# Editing a small helical binder against an archaeal ribonucleoprotein

Let's begin with a helical binder of 90 residues and its target, a ribonucleoprotein from a Desulfurococcaceae archaeon.

Target sequence: MGDSVSEATRRLRQELYSLLDRVVVIRLSDGSRYEGKLKGIDVDGLTLHAVLEDVRDSSGNEIPKVFISGSRISEIILKEKAVFNAKEFAAYVVDRLKVRPDAVKIDEILNAVRFLDRYVVSEKGVEGSGPFAEKLYSVWQEYMESKSKPRTSVS

Starting binder: SVEALRELNRLLRDPRISPAAKIRAIEAILRQGARDIAAGESALDNPEDMVDVVADMASDFFRRNGDDPRARRRINRRLRRLRRQIARQQ

Every structure and outcome you'll hear about was computed from modelled interfaces, and none was measured.

The binder sat on the target mainly through its first and third helices. On helix 1, V2 lay against the target's R100, D102 and A103, and L5 against L116. R6 formed a salt bridge with the target's D117, N9 hydrogen-bonded to R118, and both N9 and R13 reached the backbone of D117.

On helix 3, V53 rested among the target's L116, Y119 and F132, while D52 touched P131 and M57 touched R118. The binder's D49 and D60 paired with the target's K135 and R118, respectively. From a loop, L44 also reached L116.

Throughout, residues numbered 97 and above are the target's, and lower numbers are the binder's. A script chose the edits, and each variant was compared with the best design so far, which I'll call the parent.

## 1. R6Y and N9K

We start on helix 1, with R6Y and N9K. Besides pairing with the target's D117, R6 hydrogen-bonded to the backbone of D102 and A103 and lay close to the positive K105. N9 bonded to R118 and the D117 backbone.

The prediction was that when these edits were applied, contact with the target should weaken. No reliable pose emerged. Tyrosine cannot form a salt bridge, and lysine would bring a positive charge toward R118, so either edit might have been responsible.

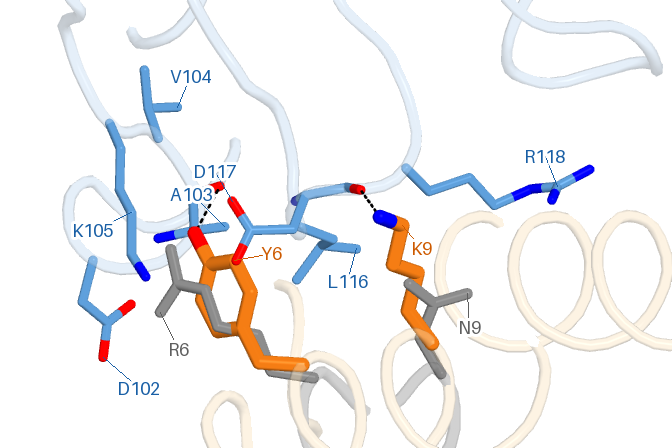
R6Y and N9K near the target's D102, K105, D117 and R118, with old side chains in gray, new ones in orange and target residues in blue. Here and below, any dashes link polar atoms that lie close in one sampled model; the description keeps to bonds found in a majority of the models.

## 2. V2N and S42I

Next came V2N on helix 1 and S42I in the loop. V2 lay against the target's R100, D102 and A103, while S42 only grazed R100.

With this pair, predicted binding held about steady, and we kept the parent. N2 hydrogen-bonded to D102 and touched A103 and L116, while I42 made no lasting contact. Elsewhere, D56 gained contacts with G130 and the F132 backbone, but L44 left L116. The gains and losses may have cancelled.

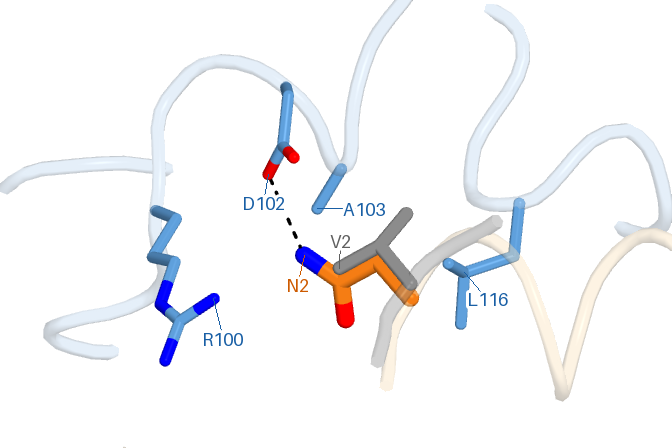
V2N beside the target's R100, D102, A103 and L116.

## 3. A43L and V53I

Here A43L in the loop accompanied V53I on helix 3. A43 brushed the target's R100, and V53 sat among L116, Y119 and F132.

This variant probably bound far more strongly, according to the prediction, and it became the parent. I53 kept the same neighbours, and L43 still only brushed R100. D56 gained a hydrogen bond to S129, while R13 lost its bond to the D117 backbone and L44 lost L116. Isoleucine's extra carbon plausibly filled the hydrophobic patch better, although the two edits were not tested separately.

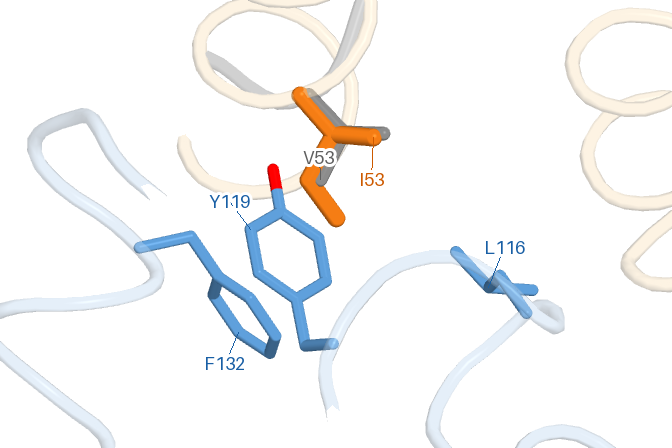
V53I among the target's L116, Y119 and F132.

## 4. N9A and L43K

On that new parent came N9A and L43K. N9 leaned on the target's R118 and hydrogen-bonded to it and to the D117 backbone. L43 was at the fringe of R100.

For binding to the target, these edits were predicted to be very harmful, and the model could not place the binder with confidence. Alanine's side chain cannot make those hydrogen bonds, and a lysine near R100 might be repelled. Either could explain the loss.

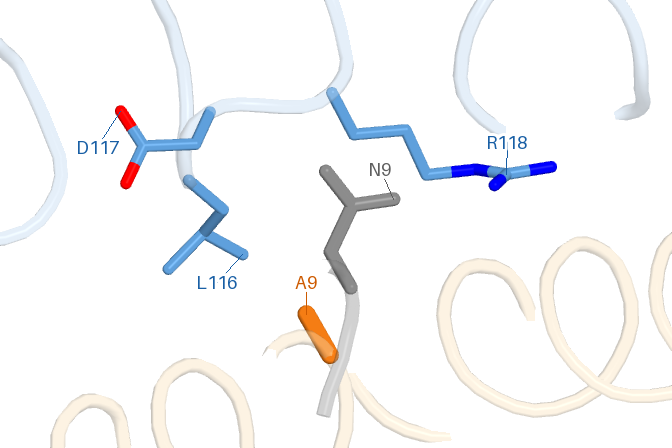
N9A next to the target's L116, D117 and R118.

## 5. N9D and D56V

Now consider N9D with D56V. N9 held the target's D117 backbone and R118. On helix 3, D56 formed a salt bridge and a backbone hydrogen bond with R118, and also bonded to Y119 and S129.

When both edits were applied, contact with the target was expected to weaken sharply. There was no trustworthy pose to inspect. Aspartate might look attractive beside R118, but it lacks asparagine's hydrogen-bond donor, and valine would remove the polar side chain at 56. Both are plausible costs.

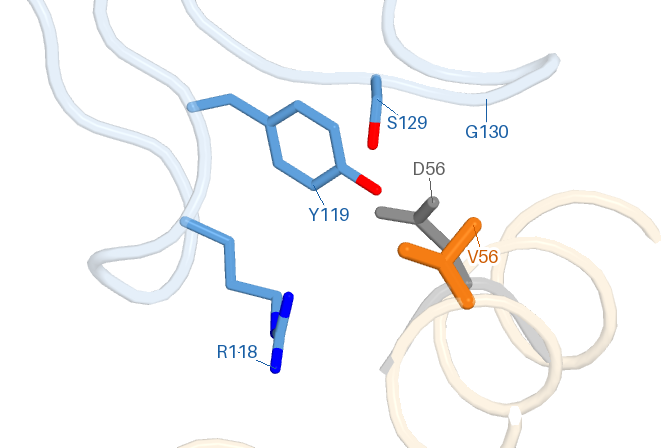
D56V near the target's R118, Y119, S129 and G130.

## 6. R6Q and D49E

This variant combined R6Q and D49E. R6 paired with the target's D117 and bonded to the D102 backbone. D49, on helix 3, touched F132 and paired with K135.

With these edits, modelled binding weakened greatly, and the pose became uncertain. Glutamate preserves the charge at 49, whereas glutamine removes it at 6. That makes R6Q my first suspect, though the longer acid could also have fitted poorly.

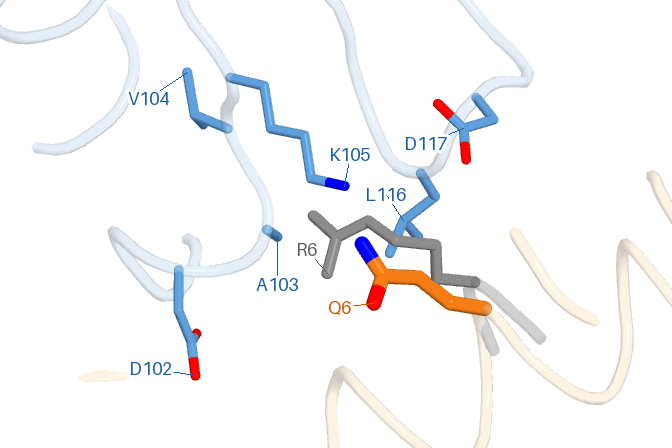
R6Q near the target's D102, A103, K105 and D117.

## 7. D52S and D56W

Both D52S and D56W fell on helix 3. D52 rested against the target's P131, and D56 made its polar contacts with R118, Y119 and S129.

The variant was predicted to bind far less strongly, with no dependable placement. A tryptophan would probably crowd the space that held a small acid, though shortening residue 52 may have contributed.

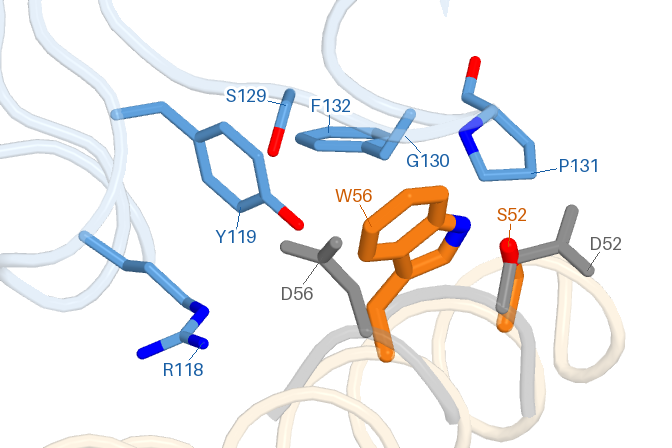
D52S and D56W near the target's R118, Y119, S129, P131 and F132.

## 8. L5F

Here we have one edit, L5F, on helix 1. The leucine lay against the target's L116.

For predicted binding, L5F was harmful. Phenylalanine still touched L116, and new contacts appeared from R6 to L116, L44 to V99, and the D45 backbone to that of K98. D56, however, lost its hydrogen bond to Y119. Perhaps the larger ring nudged the binder into a poorer fit. Notice that gaining contacts did not guarantee a better prediction.

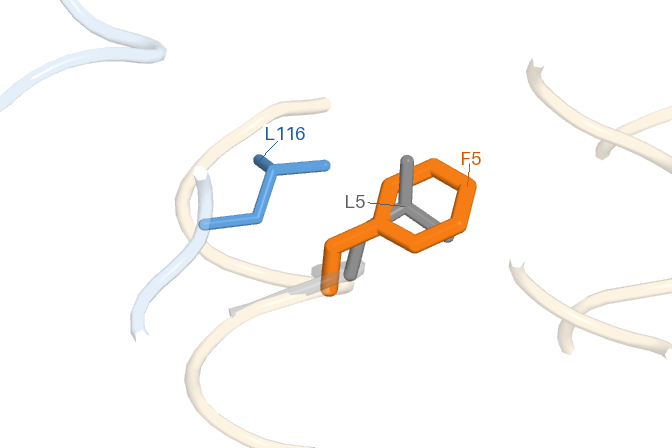
L5F beside the target's L116.

## 9. V2M and L44V

Then came V2M and L44V. V2 touched the target's R100, D102 and A103, while L44, in the loop, skimmed R100 and A103.

When this pair was applied, contact with the target was expected to weaken. M2 met V99, A103 and L116, giving up R100 and D102, and V44 only grazed K98. R6 gained L116, and R13 regained the D117 backbone. These contacts don't clearly explain the decline.

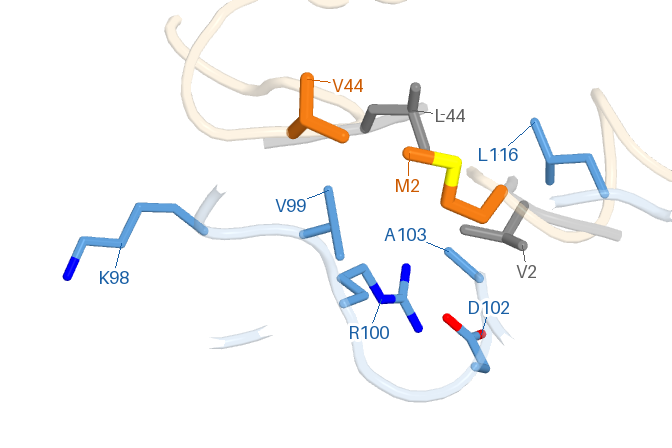
V2M and L44V near the target's K98, V99, R100, A103 and L116.

## 10. V2H and L43N

We return to position 2 with V2H, joined by L43N. V2 sat against the target's R100, D102 and A103, and L43 made only glancing contact with R100.

With these edits, computed binding weakened. H2 touched V99, R100, A103 and L116, while N43 had no stable partner. R13 regained the D117 backbone and helix 3 picked up contacts with G130 and F132, but D56 lost its R118 salt bridge and its S129 bond. Like methionine, histidine may have been too large for position 2, though neither was tried alone.

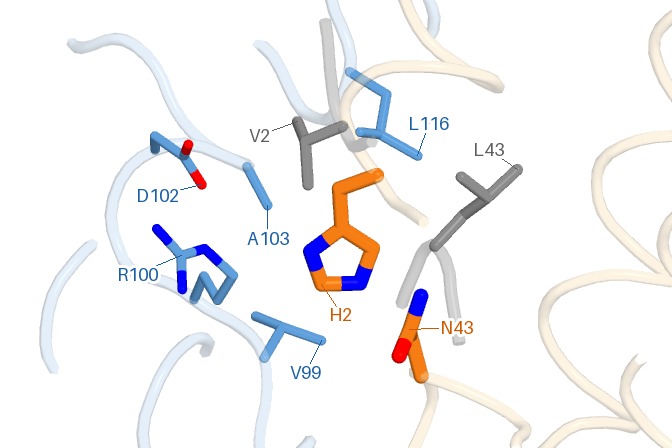
V2H and L43N near the target's V99, R100, A103 and L116.

## 11. R6S and N46E

Next, R6S came with N46E. R6 reached the target's D117, K105 and the D102 backbone, while N46, in the loop, just brushed K135.

By the prediction, this variant probably bound much less strongly. S6 only skimmed L116 and D117, and E46 only skimmed L97 and K135. Serine is too short and uncharged to do arginine's job. Tyrosine, glutamine and serine at 6 had all accompanied losses, which suggests that arginine mattered, although each came with another edit.

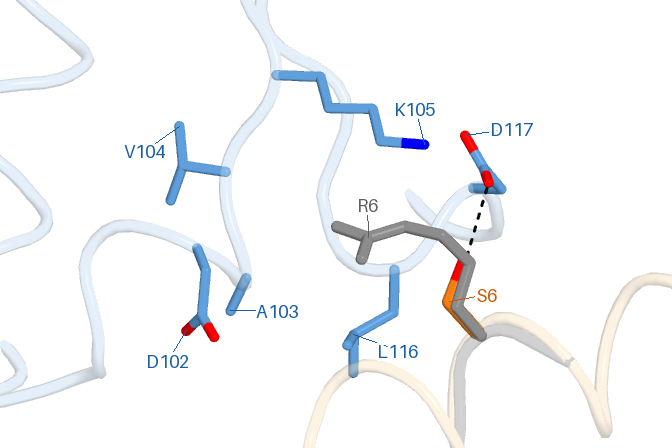
R6S near the target's D102, K105, L116 and D117.

## 12. S42M and M57L

Take S42M and M57L. In this parent, the backbone of S42 hydrogen-bonded to the target's R100, and M57 on helix 3 lay along R118.

For binding to the target, the pair was computed to be very harmful, and no convincing pose was found. Branched leucine may follow an arginine side chain less well than flexible methionine, or the bulkier residue 42 may have disturbed the loop.

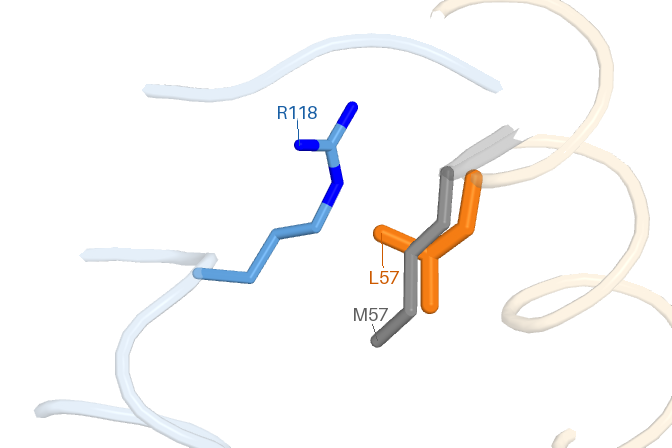
M57L beside the target's R118.

## 13. L44K

L44K changed only the loop. The leucine had been in light contact with the target's R100 and A103.

When L44K was applied, contact with the target was predicted to weaken severely, leaving no reliable pose. So a light contact did not mean a free position. Lysine probably put an unwelcome charge near R100 and the hydrophobic surface beside it, or it unsettled the binder's own loop.

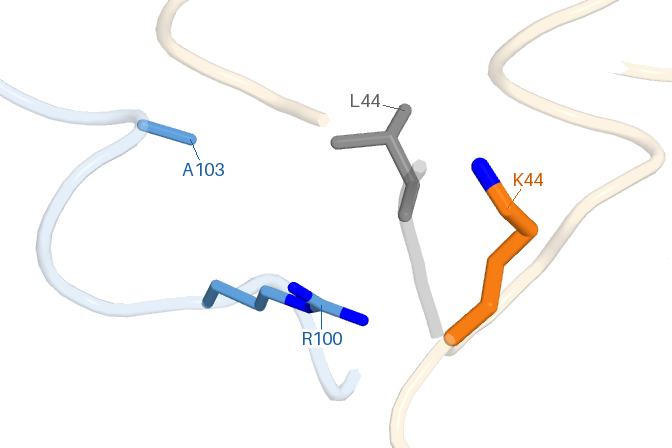
L44K laid onto the parent's pose, near the target's R100 and A103.

## 14. D56S and M57K

D56S and M57K altered neighbours on helix 3. Both old residues met the target's R118, and D56 also bonded to Y119 and S129.

With this pair, predicted binding fell steeply, and the binder's position was unresolved. Removing an acid and adding a base beside R118 would plausibly turn attraction into repulsion, though we can't apportion the effect.

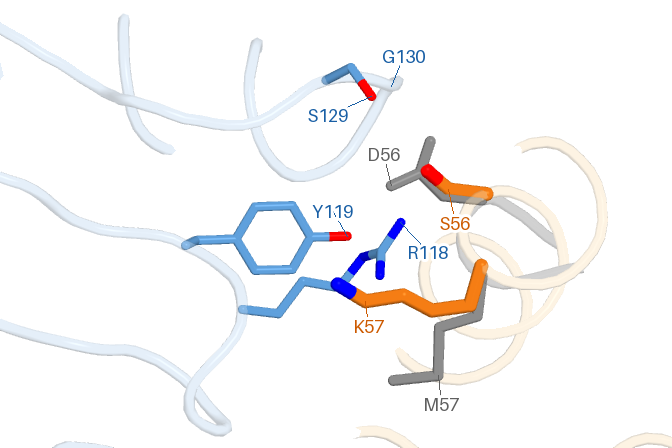
D56S and M57K laid onto the parent's pose, near the target's R118, Y119, S129 and G130.

## 15. D49V

Now take D49V, on helix 3. The aspartate touched the target's F132 and formed a salt bridge with K135.

The D49V variant was predicted to bind more strongly, and it became the parent. V49 nestled against V99 and F132. L44 regained L116 and formed a backbone-to-backbone hydrogen bond with R100, and R6 also reached L116.

The K135 salt bridge was gone, as were the contact of D52 with P131 and the D56 links to R118's charge and to S129. I infer that this hydrophobic spot suited valine better than an acid, and that the loop could then settle closer.

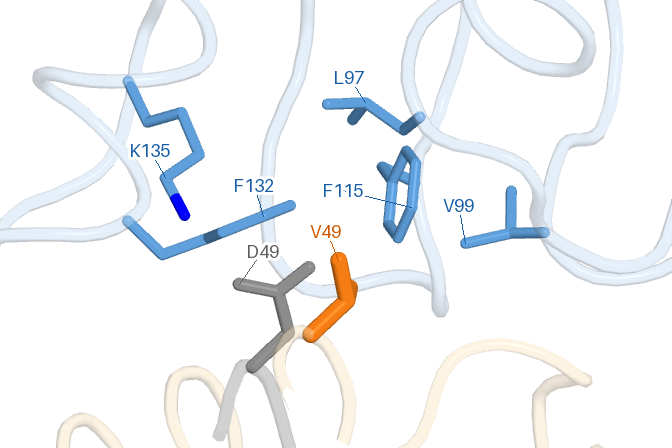
D49V among the target's L97, V99, F115, F132 and K135.

## 16. L43A and D45G

From there, L43A restored the starting alanine, alongside D45G in the same loop. L43 grazed the target's R100, and D45 lay against it.

For binding to the target, these edits were predicted to be beneficial, and both were carried forward. A43 brushed R100, and G45 brushed K98 and R100. The contacts alone don't explain the gain. Glycine may have let the loop bend more comfortably, but its effect was not isolated.

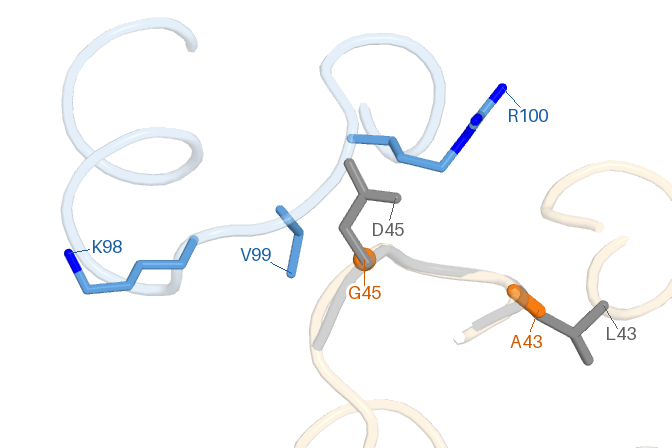
L43A and D45G near the target's K98, V99 and R100.

## 17. L44I

L44I exchanged leucine for its isomer. L44 now touched the target's L116 and shared a backbone hydrogen bond with R100.

When L44I was applied, the prediction was that contact with the target should persist roughly unchanged, so we kept the parent. I44 retained both interactions and also reached V99, A103 and F115. Either hydrophobic shape apparently suited this position.

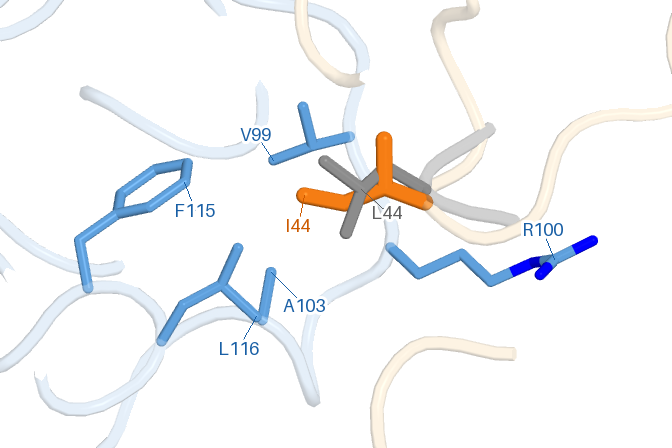
L44I among the target's V99, R100, A103, F115 and L116.

## What this target wants from a binder

The best design was variant 16, which differed from the start by D45G, D49V and V53I. It had a confidently modelled interface and was predicted to bind far better than the starting binder.

Final binder: SVEALRELNRLLRDPRISPAAKIRAIEAILRQGARDIAAGESALGNPEVMVDIVADMASDFFRRNGDDPRARRRINRRLRRLRRQIARQQ

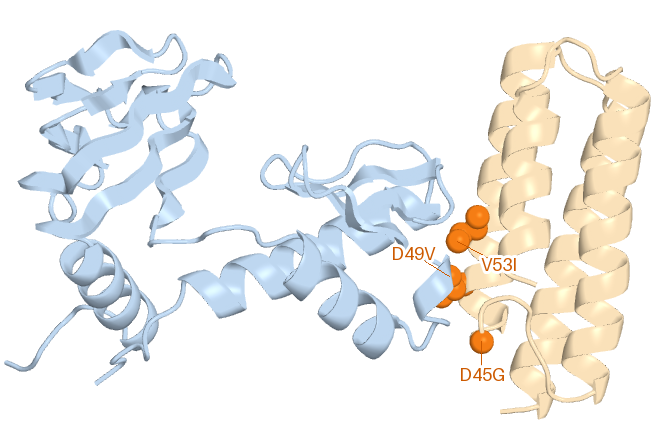
The whole final complex, with the target in pale blue, the binder in pale orange and the side chains that differ from the start as orange spheres.

The predictions favored a hydrophobic core against the target's V99, F115, L116, Y119 and F132. On the binder, that meant leucine at 5, leucine or isoleucine at 44, valine at 49 and isoleucine at 53. Small residues at 43 and 45 accompanied a loop whose backbone bonded to the target's R100.

Around that core, they favored keeping the binder's polar contacts: R6 for the target's D117 and the D102 and A103 backbone, N9 for R118 and the D117 backbone, and D56 for R118, Y119 and the F132 backbone. M57 lay along R118, and D60, which was never edited, supplied its salt bridge. Much of this evidence came from paired edits, so individual roles remain inferences.

The predictions argued against phenylalanine at 5, lysine at 44 and keeping the acid at 49. Less directly, they discouraged bulky residues at 2, replacing R6, N9, D56 or M57, and adding positive charge near the target's R100 or R118.